The binder in this walk-through, a nanobody, covers a patch where a helix, strands and loops meet on an Lcl C-terminal domain-containing protein from Crenothrix polyspora. The patch mixes hydrophobic side chains with charged and polar ones. All structures and effects on binding described here are computed, not measured.

Target sequence: MCKQTKTAVLTCLMALLLPSITEAAQLCKAASIRATSPTNQYTDHKNGTVTSNRTGLMWKKCSEGQSWSVANGRCSGTAAKYSWQTALNRATAVNSKGGFAGKTDWRLPNIKDLASIVEEQCINPAINLAVFPATPSGWFWSSSPGDNVGAANAWYLDFSTGNDNWDYKILFEGRVRLVRSGL

Starting nanobody: QVQLVESGGGLVQAGGSLRLSCAASGFTSSIPAMGWYRQAPGKEREFVAAIRIRSGSTYYADSVKGRFTISRDNAKNTVYLQMNSLKPEDTAVYYCAVSEIPLVRSEEFYDYWGQGTQVTVSS

Backbone model:
């Protein structure tokens, strides 16, 4: 944007007036950790879904709240946050409104489903962004109830680190990625 | 043919140290996670420590933080639990476990378990 000319002073001053943007970048240790969710493990259906060839699970590429752009091949908008109950209801809402990509059997993933899409060589987020673009670095609800305190907790996966944890269903909000079991 | 071989348990005086080892064999791919659980008489089995093998990230129960250290030797598929400043309440059977997925915080995530090794801490 900035050119090195006598009139470039005004252009460089315009650049200095831009707000300072510091974005957290994904960090991947490809030299020391072998990829655990490489792109070649997925079949991209080009319709906003991928199937993991390792697990047979089909995933929406975008987080709920975002929109898939067929023309641009990317996810746009902001991933929405949900209580655990509204995270469960999100799948029903998608299915009852005609589904997605011709399928009406979407569900909230269990904790093992979520673990299967973690990219362990990466953090912030711990996911393959070529397969799951614009995934926010943060926690995603699973359908798995927690072991402690009975029905009060549910498991989530924190895609900032790839770590599993649990928290109170009614006190916290997480994001949602929908999945379906293949045939 | 999957085997978890534990060693290093025994009797030790309070304030002492022990180092447990768990060697895993028979796995066809790199192990995602390994952990240690313990069970005292009359109590439920409880989480002690875990490590995500590929990243090296470690996790500890609050009761052992600062005293116990889990570490790995990936060339040998072996994890160690260094137990320092031992207390009588650390007395338990210690179990090694392997998860074939990178989940560490619940015993339900672990697919294979060792037979356990007794640690007894006398006062």
């Amino acid at each position: 944007m900035c050119k090195q000319t006598k009139t470039a002073v005004l252009t460089c001053l315009m650049a200095l007036l831009l707000p300072s943007i510091t974005e957290a970048a994904q960090l991947c240790k490809a030299a020391s950790i072998r990829a655990t969710s490489p792109t070649n493990q997925y079949t991209d259906h080009k319709n906003g879904t991928v199937t993991s060839n390792r697990t047979g699970l089909m995933w929406k590429k975008c987080s709920e709240g975002q929109s898939w752009s067929v023309a641009n091949g990317r996810c746009s908008g902001t991933a929405a946050k949900y209580s655990w109950q509204t995270a469960l209801n999100r799948a029903t809402a998608v299915n009852s409104k005609g589904g997605f990509a011709g399928k009406t059997d979407w569900r909230l993933p269990n904790i093992k489903d979520l673990a299967s899409i973690v990219e362990e060589q990466c953090i912030n987020p711990a996911i393959n962004l070529a397969v799951f673009p614009a995934t926010p670095s943060g926690w995603f609800w699973s359908s798995s109830p927690g072991d402690n305190v009975g029905a009060a907790n549910a498991w989530y996966l924190d895609f900032s680190t790839g770590n599993d944890n649990w928290d109170y269903k009614i006190l916290f909000e997480g994001r949602v990625r929908l999945v379906r079991s293949g045939l | 043919q999957v085997q978890l071989v534990e060693s290093g348990g025994g009797l030790v005086q309070a304030g002492g140290s022990l180092r447990l080892s768990c060697a895993a064999s028979g796995f066809t791919s790199s192990i995602p996670a390994m952990g240690w659980y313990r069970q005292a008489p009359g109590k439920e089995r409880e989480f002690v420590a875990a490590i995500r093998i590929r990243s090296g990230s470690t996790y500890y129960a609050d009761s052992v933080k600062g005293r116990f250290t889990i570490s790995r030797d990936n060339a040998k598929n072996t994890v160690y639990l260094q137990m320092n400043s031992l207390k009588p309440e650390d007395t338990a059977v210690y179990y090694c476990a392997v998860s074939e997925i990178p989940l560490v915080r619940s015993e339900e995530f672990y697919d294979y378990w060792g037979q356990g090794t007794q640690v007894t801490v006398s006062s």

Numbering runs sequentially along each chain, without an antibody scheme. At the start, the nanobody's CDR3 loop lies against the target's helix (Ile111, Lys112, Ala115) and strands (Trp155, Asp164, Asn165). Its CDR2 loop reaches the target's Thr36, Glu120, Asn163 and Asp164. Each variant is made from, and compared with, the best design so far, called the incumbent.

## Tyrosine at 103

With tyrosine in place of Leu103, predicted binding falls far below the incumbent's. In the incumbent, this CDR3 leucine nestles among the target's Ile111, Lys112, Ala115 and Asp164. The variant cannot be placed reliably on the target, so its contacts are unknown, but a long, rigid ring may not fit that space.

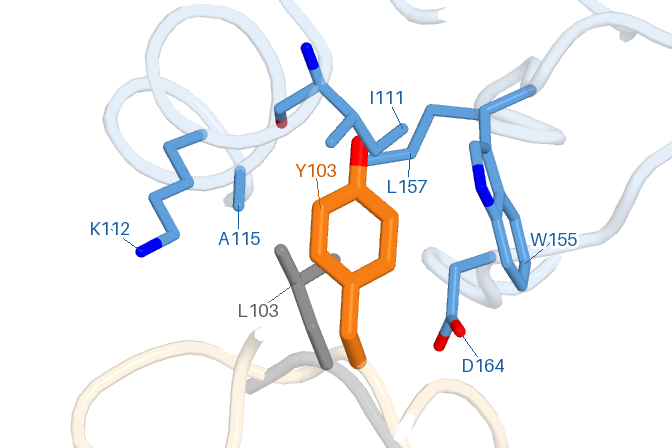
Tyrosine (orange) in place of Leu103 (gray), overlaid on the earlier design's pose, with target residues in blue, including Ile111, Lys112, Ala115 and Asp164. Here and below, any dashes link polar atoms that lie close in one sampled model; only those that persist from model to model count as bonds in the text.

## Serine at 103

Serine in place of Leu103 ranks far below the incumbent for predicted binding. Again no dependable arrangement emerges. Small, polar serine presumably leaves bare the hydrophobic surface that leucine covers.

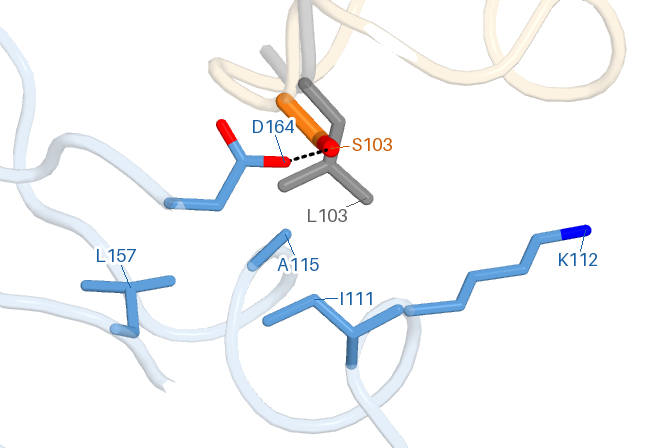
Serine in place of Leu103, with the target's Ile111, Lys112, Ala115 and Asp164.

## Isoleucine at 55 and 102

Isoleucine in place of both Ser55 and Pro102 probably boosts affinity, according to the model, and this variant becomes the incumbent. In CDR2, Ser55 only grazes the target's Ile33, whereas Ile55 rests against Glu120. In CDR3, position 102 keeps its contact with the target's Glu120 and trades Ala115 for Val118.

The nanobody's Arg52 also shifts, moving its salt bridge from the target's Asp164 to Glu120 and gaining a hydrogen bond to the Thr161 backbone. Added hydrophobic contact may help, but neither replacement can be credited alone.

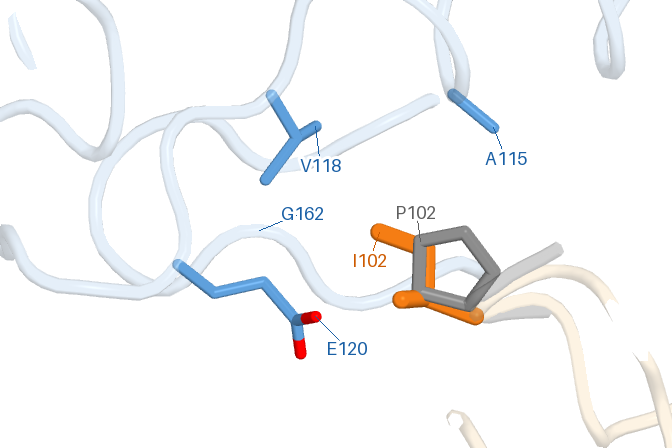
Isoleucine in place of Pro102, with the target's Ala115, Val118, Glu120 and Gly162.

## Leucine at 55

Leucine in place of Ile55 behaves as a weaker binder in the prediction. Where isoleucine rests on the target's Glu120, leucine only brushes Lys29, Ile33, Glu120 and Ile123. The nanobody's Arg54 gains contact with Ile33, but Arg52 loses its salt bridge to Glu120. Since the two isomers are similarly hydrophobic, shape is the likely difference.

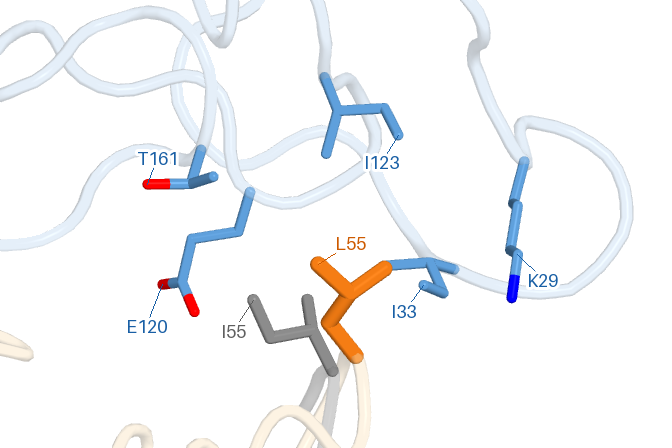
Leucine in place of Ile55, with the target's Lys29, Ile33, Glu120 and Ile123.

## Lysine at 105

Lysine in place of Arg105 leaves predicted binding comparable, and the incumbent stays. This CDR3 arginine lies against the target's Trp155, Asp164 and Asn165. Lysine keeps the first two contacts and the hydrogen bond from its own backbone to Asp164, but loses Asn165 and a hydrogen bond to the Asp164 backbone. A long, positively charged side chain seems sufficient, even without arginine's tip.

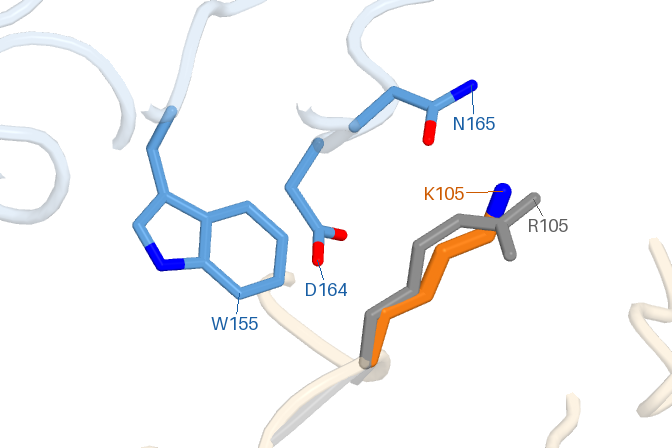
Lysine in place of Arg105, with the target's Trp155, Asp164 and Asn165.

## Methionine at 103

Set against the incumbent, methionine in place of Leu103 ranks lower for predicted binding. It still touches the target's Ile111, Ala115 and Asp164, but not Lys112. Its hydrophobicity may explain why it fares less badly than serine, while its flexible, unbranched chain probably fills the site less well than leucine.

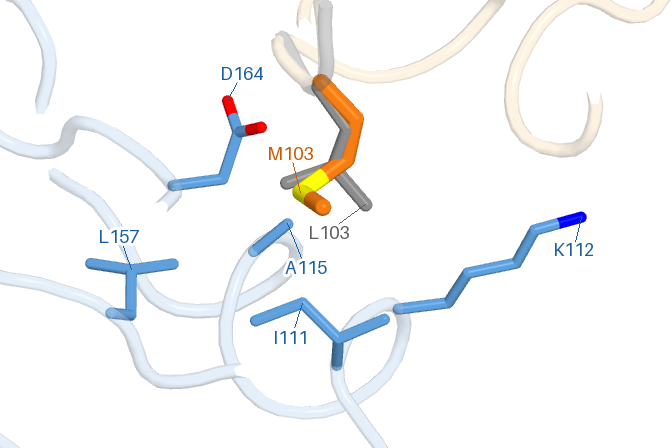
Methionine in place of Leu103, with the target's Ile111, Lys112, Ala115 and Asp164.

## Serine at 103 on the current incumbent

Serine in place of Leu103, now alongside Ile55 and Ile102, is predicted to lower affinity sharply. This time the contacts can be read: serine hydrogen-bonds to the target's Asp164 but loses all of leucine's packing. The nanobody's Arg105 also loses its packing on Asp164 and Asn165 and the hydrogen bond from its backbone. Leucine thus appears to steady the neighboring stretch of CDR3 as well.

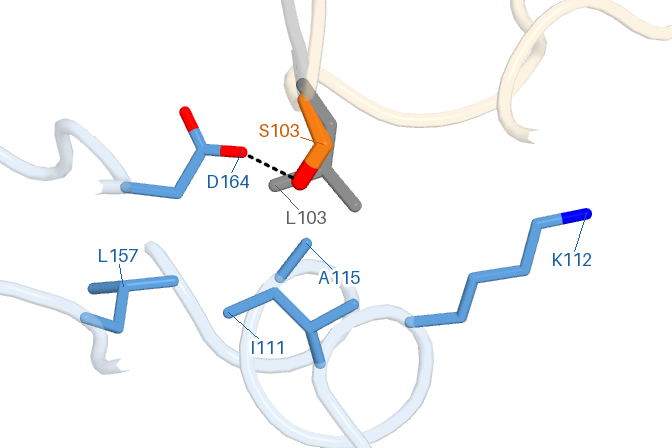
Serine in place of Leu103, with the target's Ile111, Lys112, Ala115, Leu157 and Asp164.

## Methionine at 52, serine at 105

Methionine in place of Arg52, together with serine in place of Arg105, gives a severely compromised binder in the model. The complex is too uncertain to inspect. In the incumbent, Arg52 forms a salt bridge with the target's Glu120 and hydrogen-bonds to Asn163 and the backbones of Thr161 and Gly162. Methionine cannot reproduce that network, and serine lacks Arg105's reach across Trp155. Either loss, or both, could be responsible.

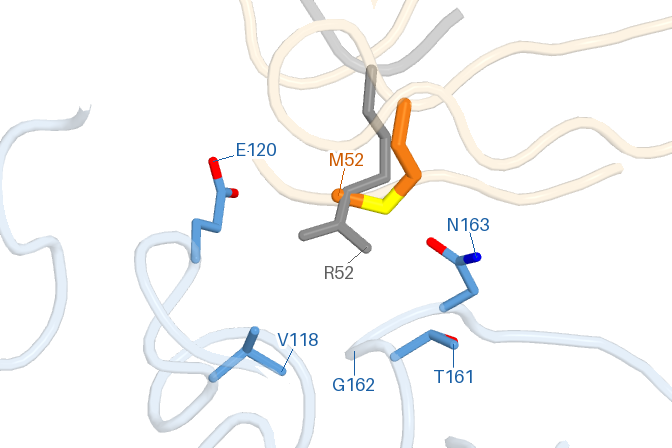
Methionine in place of Arg52, with the target's Glu120, Thr161, Gly162 and Asn163.

## Asparagine at 59

The computed effect of asparagine in place of Tyr59 is about neutral, so the incumbent stays. This CDR2 tyrosine both leans on and hydrogen-bonds to the target's Asn163, which asparagine hardly reaches. The nanobody's Ser57 and Ser106 gain hydrogen bonds to the target's Asn163 and Asn148, respectively, while its Arg54 and Arg105 lose some contacts. These shifts may roughly cancel.

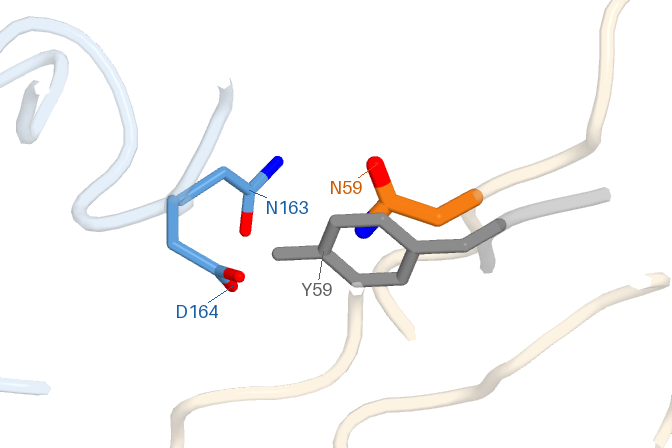
Asparagine in place of Tyr59, with the target's Asn163 and Asp164.

## Phenylalanine at 59

Phenylalanine in place of Tyr59 ranks higher for predicted binding and becomes the incumbent. The ring still lies against the target's Asn163, but the hydrogen bond disappears with the hydroxyl. That bond evidently contributes little, perhaps because it does not repay the cost of taking the hydroxyl out of water. The contacts alone do not explain the gain.

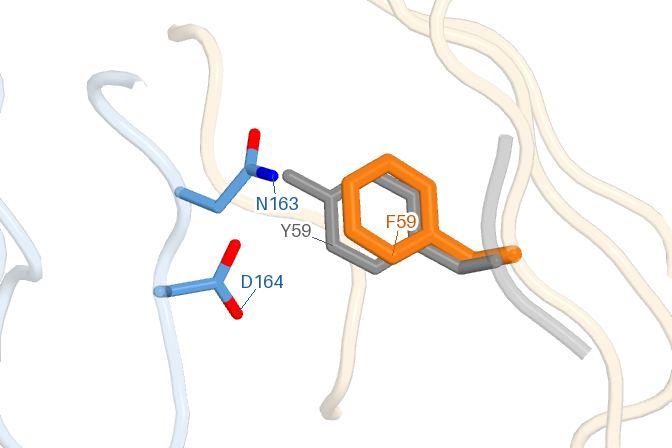
Phenylalanine in place of Tyr59, with the target's Asn163 and Asp164.

## Phenylalanine at 57

Per the model, phenylalanine in place of Ser57 probably raises affinity, and it is carried forward. This CDR2 serine has no consistent contact with the target, whereas the ring reaches Ile123 and Thr161 in the target's loops. Covering their nonpolar surfaces plausibly accounts for the gain. Nearby, the nanobody's Ile55 leaves the target's Glu120 and is subsequently found against Ile33.

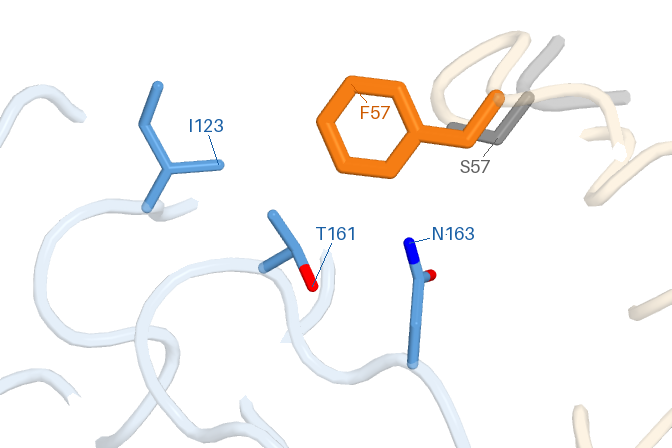
Phenylalanine in place of Ser57, with the target's Ile123, Thr161 and Asn163.

## Aspartate at 102

Aspartate in place of Ile102 behaves as a far weaker binder in the prediction. Contact with the target's Val118 is lost, and a negative charge now sits beside the target's Glu120. The nanobody's Arg52 loses its salt bridge to that glutamate, and Ile55 comes away from Ile33. Repulsion and lost hydrophobic contact probably act together.

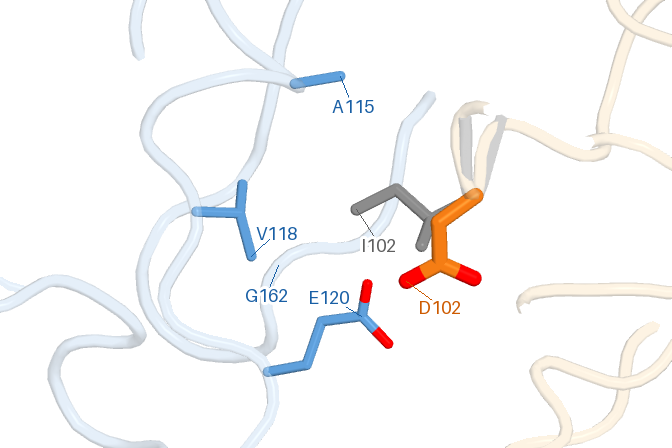
Aspartate in place of Ile102, with the target's Ala115, Val118, Glu120 and Gly162.

## Proline at 109

With proline in place of Phe109, predicted binding is greatly reduced. This CDR3 phenylalanine rests against the target's Ile111 and Trp155, while proline keeps no lasting contact. The nanobody's Arg105 also loses its hydrogen bond to the backbone of the target's Asp164. Proline both removes an aromatic ring and restricts the backbone, so lost packing and a distorted loop are both possible causes.

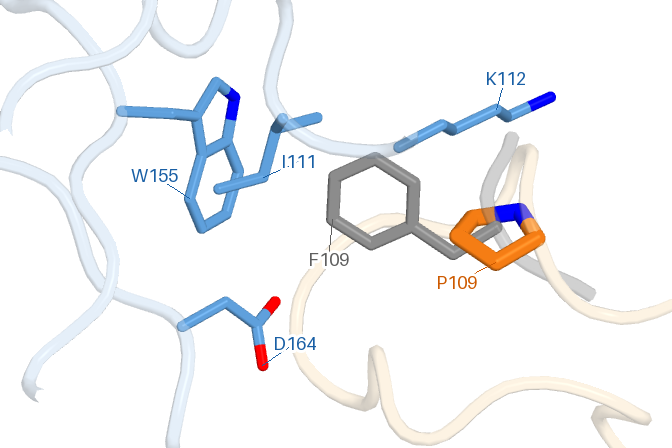
Proline in place of Phe109, with the target's Ile111, Lys112, Trp155 and Asp164.

## Serine at 55, glycine at 103

Serine in place of Ile55, combined with glycine in place of Leu103, ranks far below the incumbent for predicted binding. No trustworthy complex results. The replacements remove the side chains that meet the target's Ile33 and its helix. Earlier variants make position 103 the likelier cause, though this pair cannot separate the two.

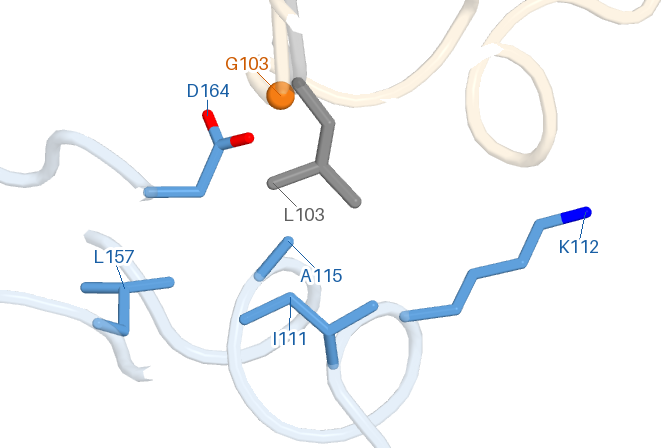
Glycine in place of Leu103, with the target's Ile111, Lys112, Ala115 and Asp164.

## Phenylalanine at 55

Phenylalanine in place of Ile55 is predicted to leave affinity about the same, and isoleucine stays. The ring keeps the target's Ile33 and adds Lys29, Gln121 and Ile123, while the nanobody's Arg54 also reaches Ile33. Wider contact does not necessarily mean a better fit. Given leucine's earlier decline, neither size nor hydrophobicity alone explains this position.

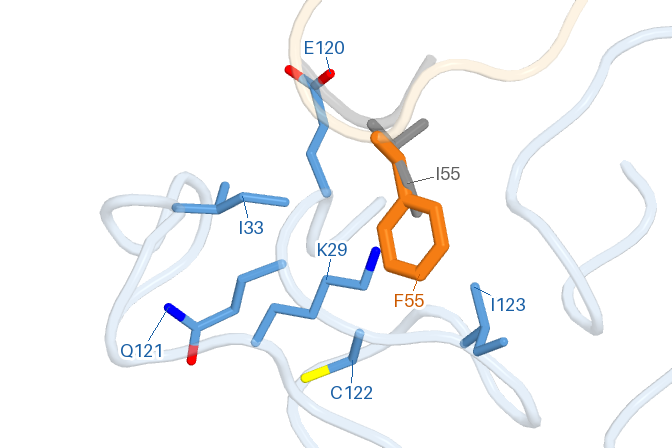
Phenylalanine in place of Ile55, with the target's Lys29, Ile33, Gln121 and Ile123.

## Valine at 103, asparagine at 105

Valine in place of Leu103, with asparagine in place of Arg105, yields a much poorer binder in the model. Its position on the target is unresolved. Both side chains are shorter than those they replace and may fall short of the target's helix and Trp155, respectively. Their separate effects are unknown.

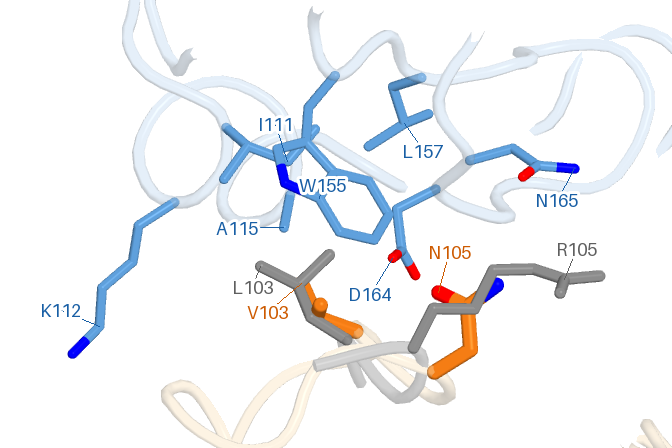
Valine in place of Leu103 and asparagine in place of Arg105, with target residues including Ile111, Ala115, Trp155 and Asp164.

## Glutamine at 103

Glutamine in place of Leu103 sharply reduces predicted binding, again without a reliable placement. Glutamine is close to leucine in size, but its polar amide probably suits the target's Ile111 and Ala115 poorly. Filling the space seems insufficient without matching its chemistry.

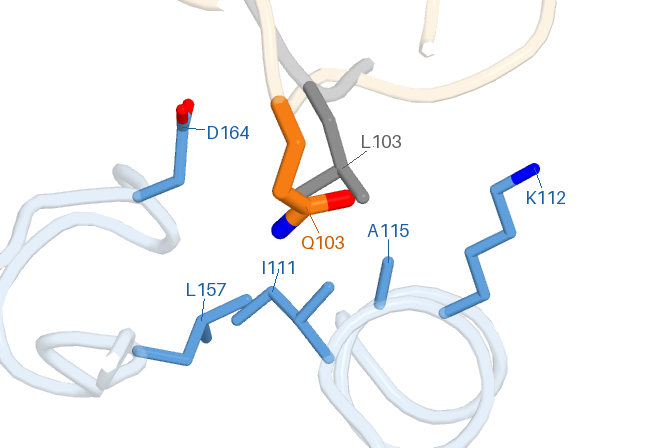
Glutamine in place of Leu103, overlaid on the earlier design's pose, with the target's Ile111, Lys112, Ala115 and Asp164.

## The best design

The best design carries isoleucine in place of Ser55 and Pro102, and phenylalanine in place of Ser57 and Tyr59. Its predicted binding is far better than the starting nanobody's, and its interface is modelled with confidence.

Final nanobody: QVQLVESGGGLVQAGGSLRLSCAASGFTSSIPAMGWYRQAPGKEREFVAAIRIRIGFTFYADSVKGRFTISRDNAKNTVYLQMNSLKPEDTAVYYCAVSEIILVRSEEFYDYWGQGTQVTVSS

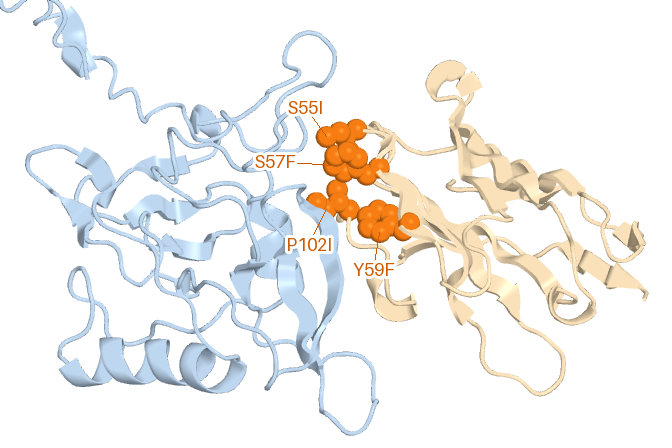
The whole final complex, with the target in pale blue, the nanobody in pale orange and the side chains that differ from the start as orange spheres.

## What this target wants

The predictions favor a hydrophobic CDR3 core: Leu103 against the target's helix, Phe109 against Ile111 and Trp155, and Ile102 against Val118. Leucine outperforms everything else tried at 103. Position 105 accepts arginine or lysine, lying along the target's Trp155 with its backbone hydrogen-bonded to Asp164.

In CDR2, they favor phenylalanine at 57, over the target's Ile123 and Thr161, and at 59, against Asn163. Isoleucine or phenylalanine serves at 55, near the target's Ile33. The nanobody's Arg52 and Arg54 supply positive charge to the target's Glu120, although neither is tested alone.

The predictions argue against small, polar or bulky aromatic residues at 103, negative charge at 102, proline at 109, leucine at 55, and giving up Arg52 and Arg105 together.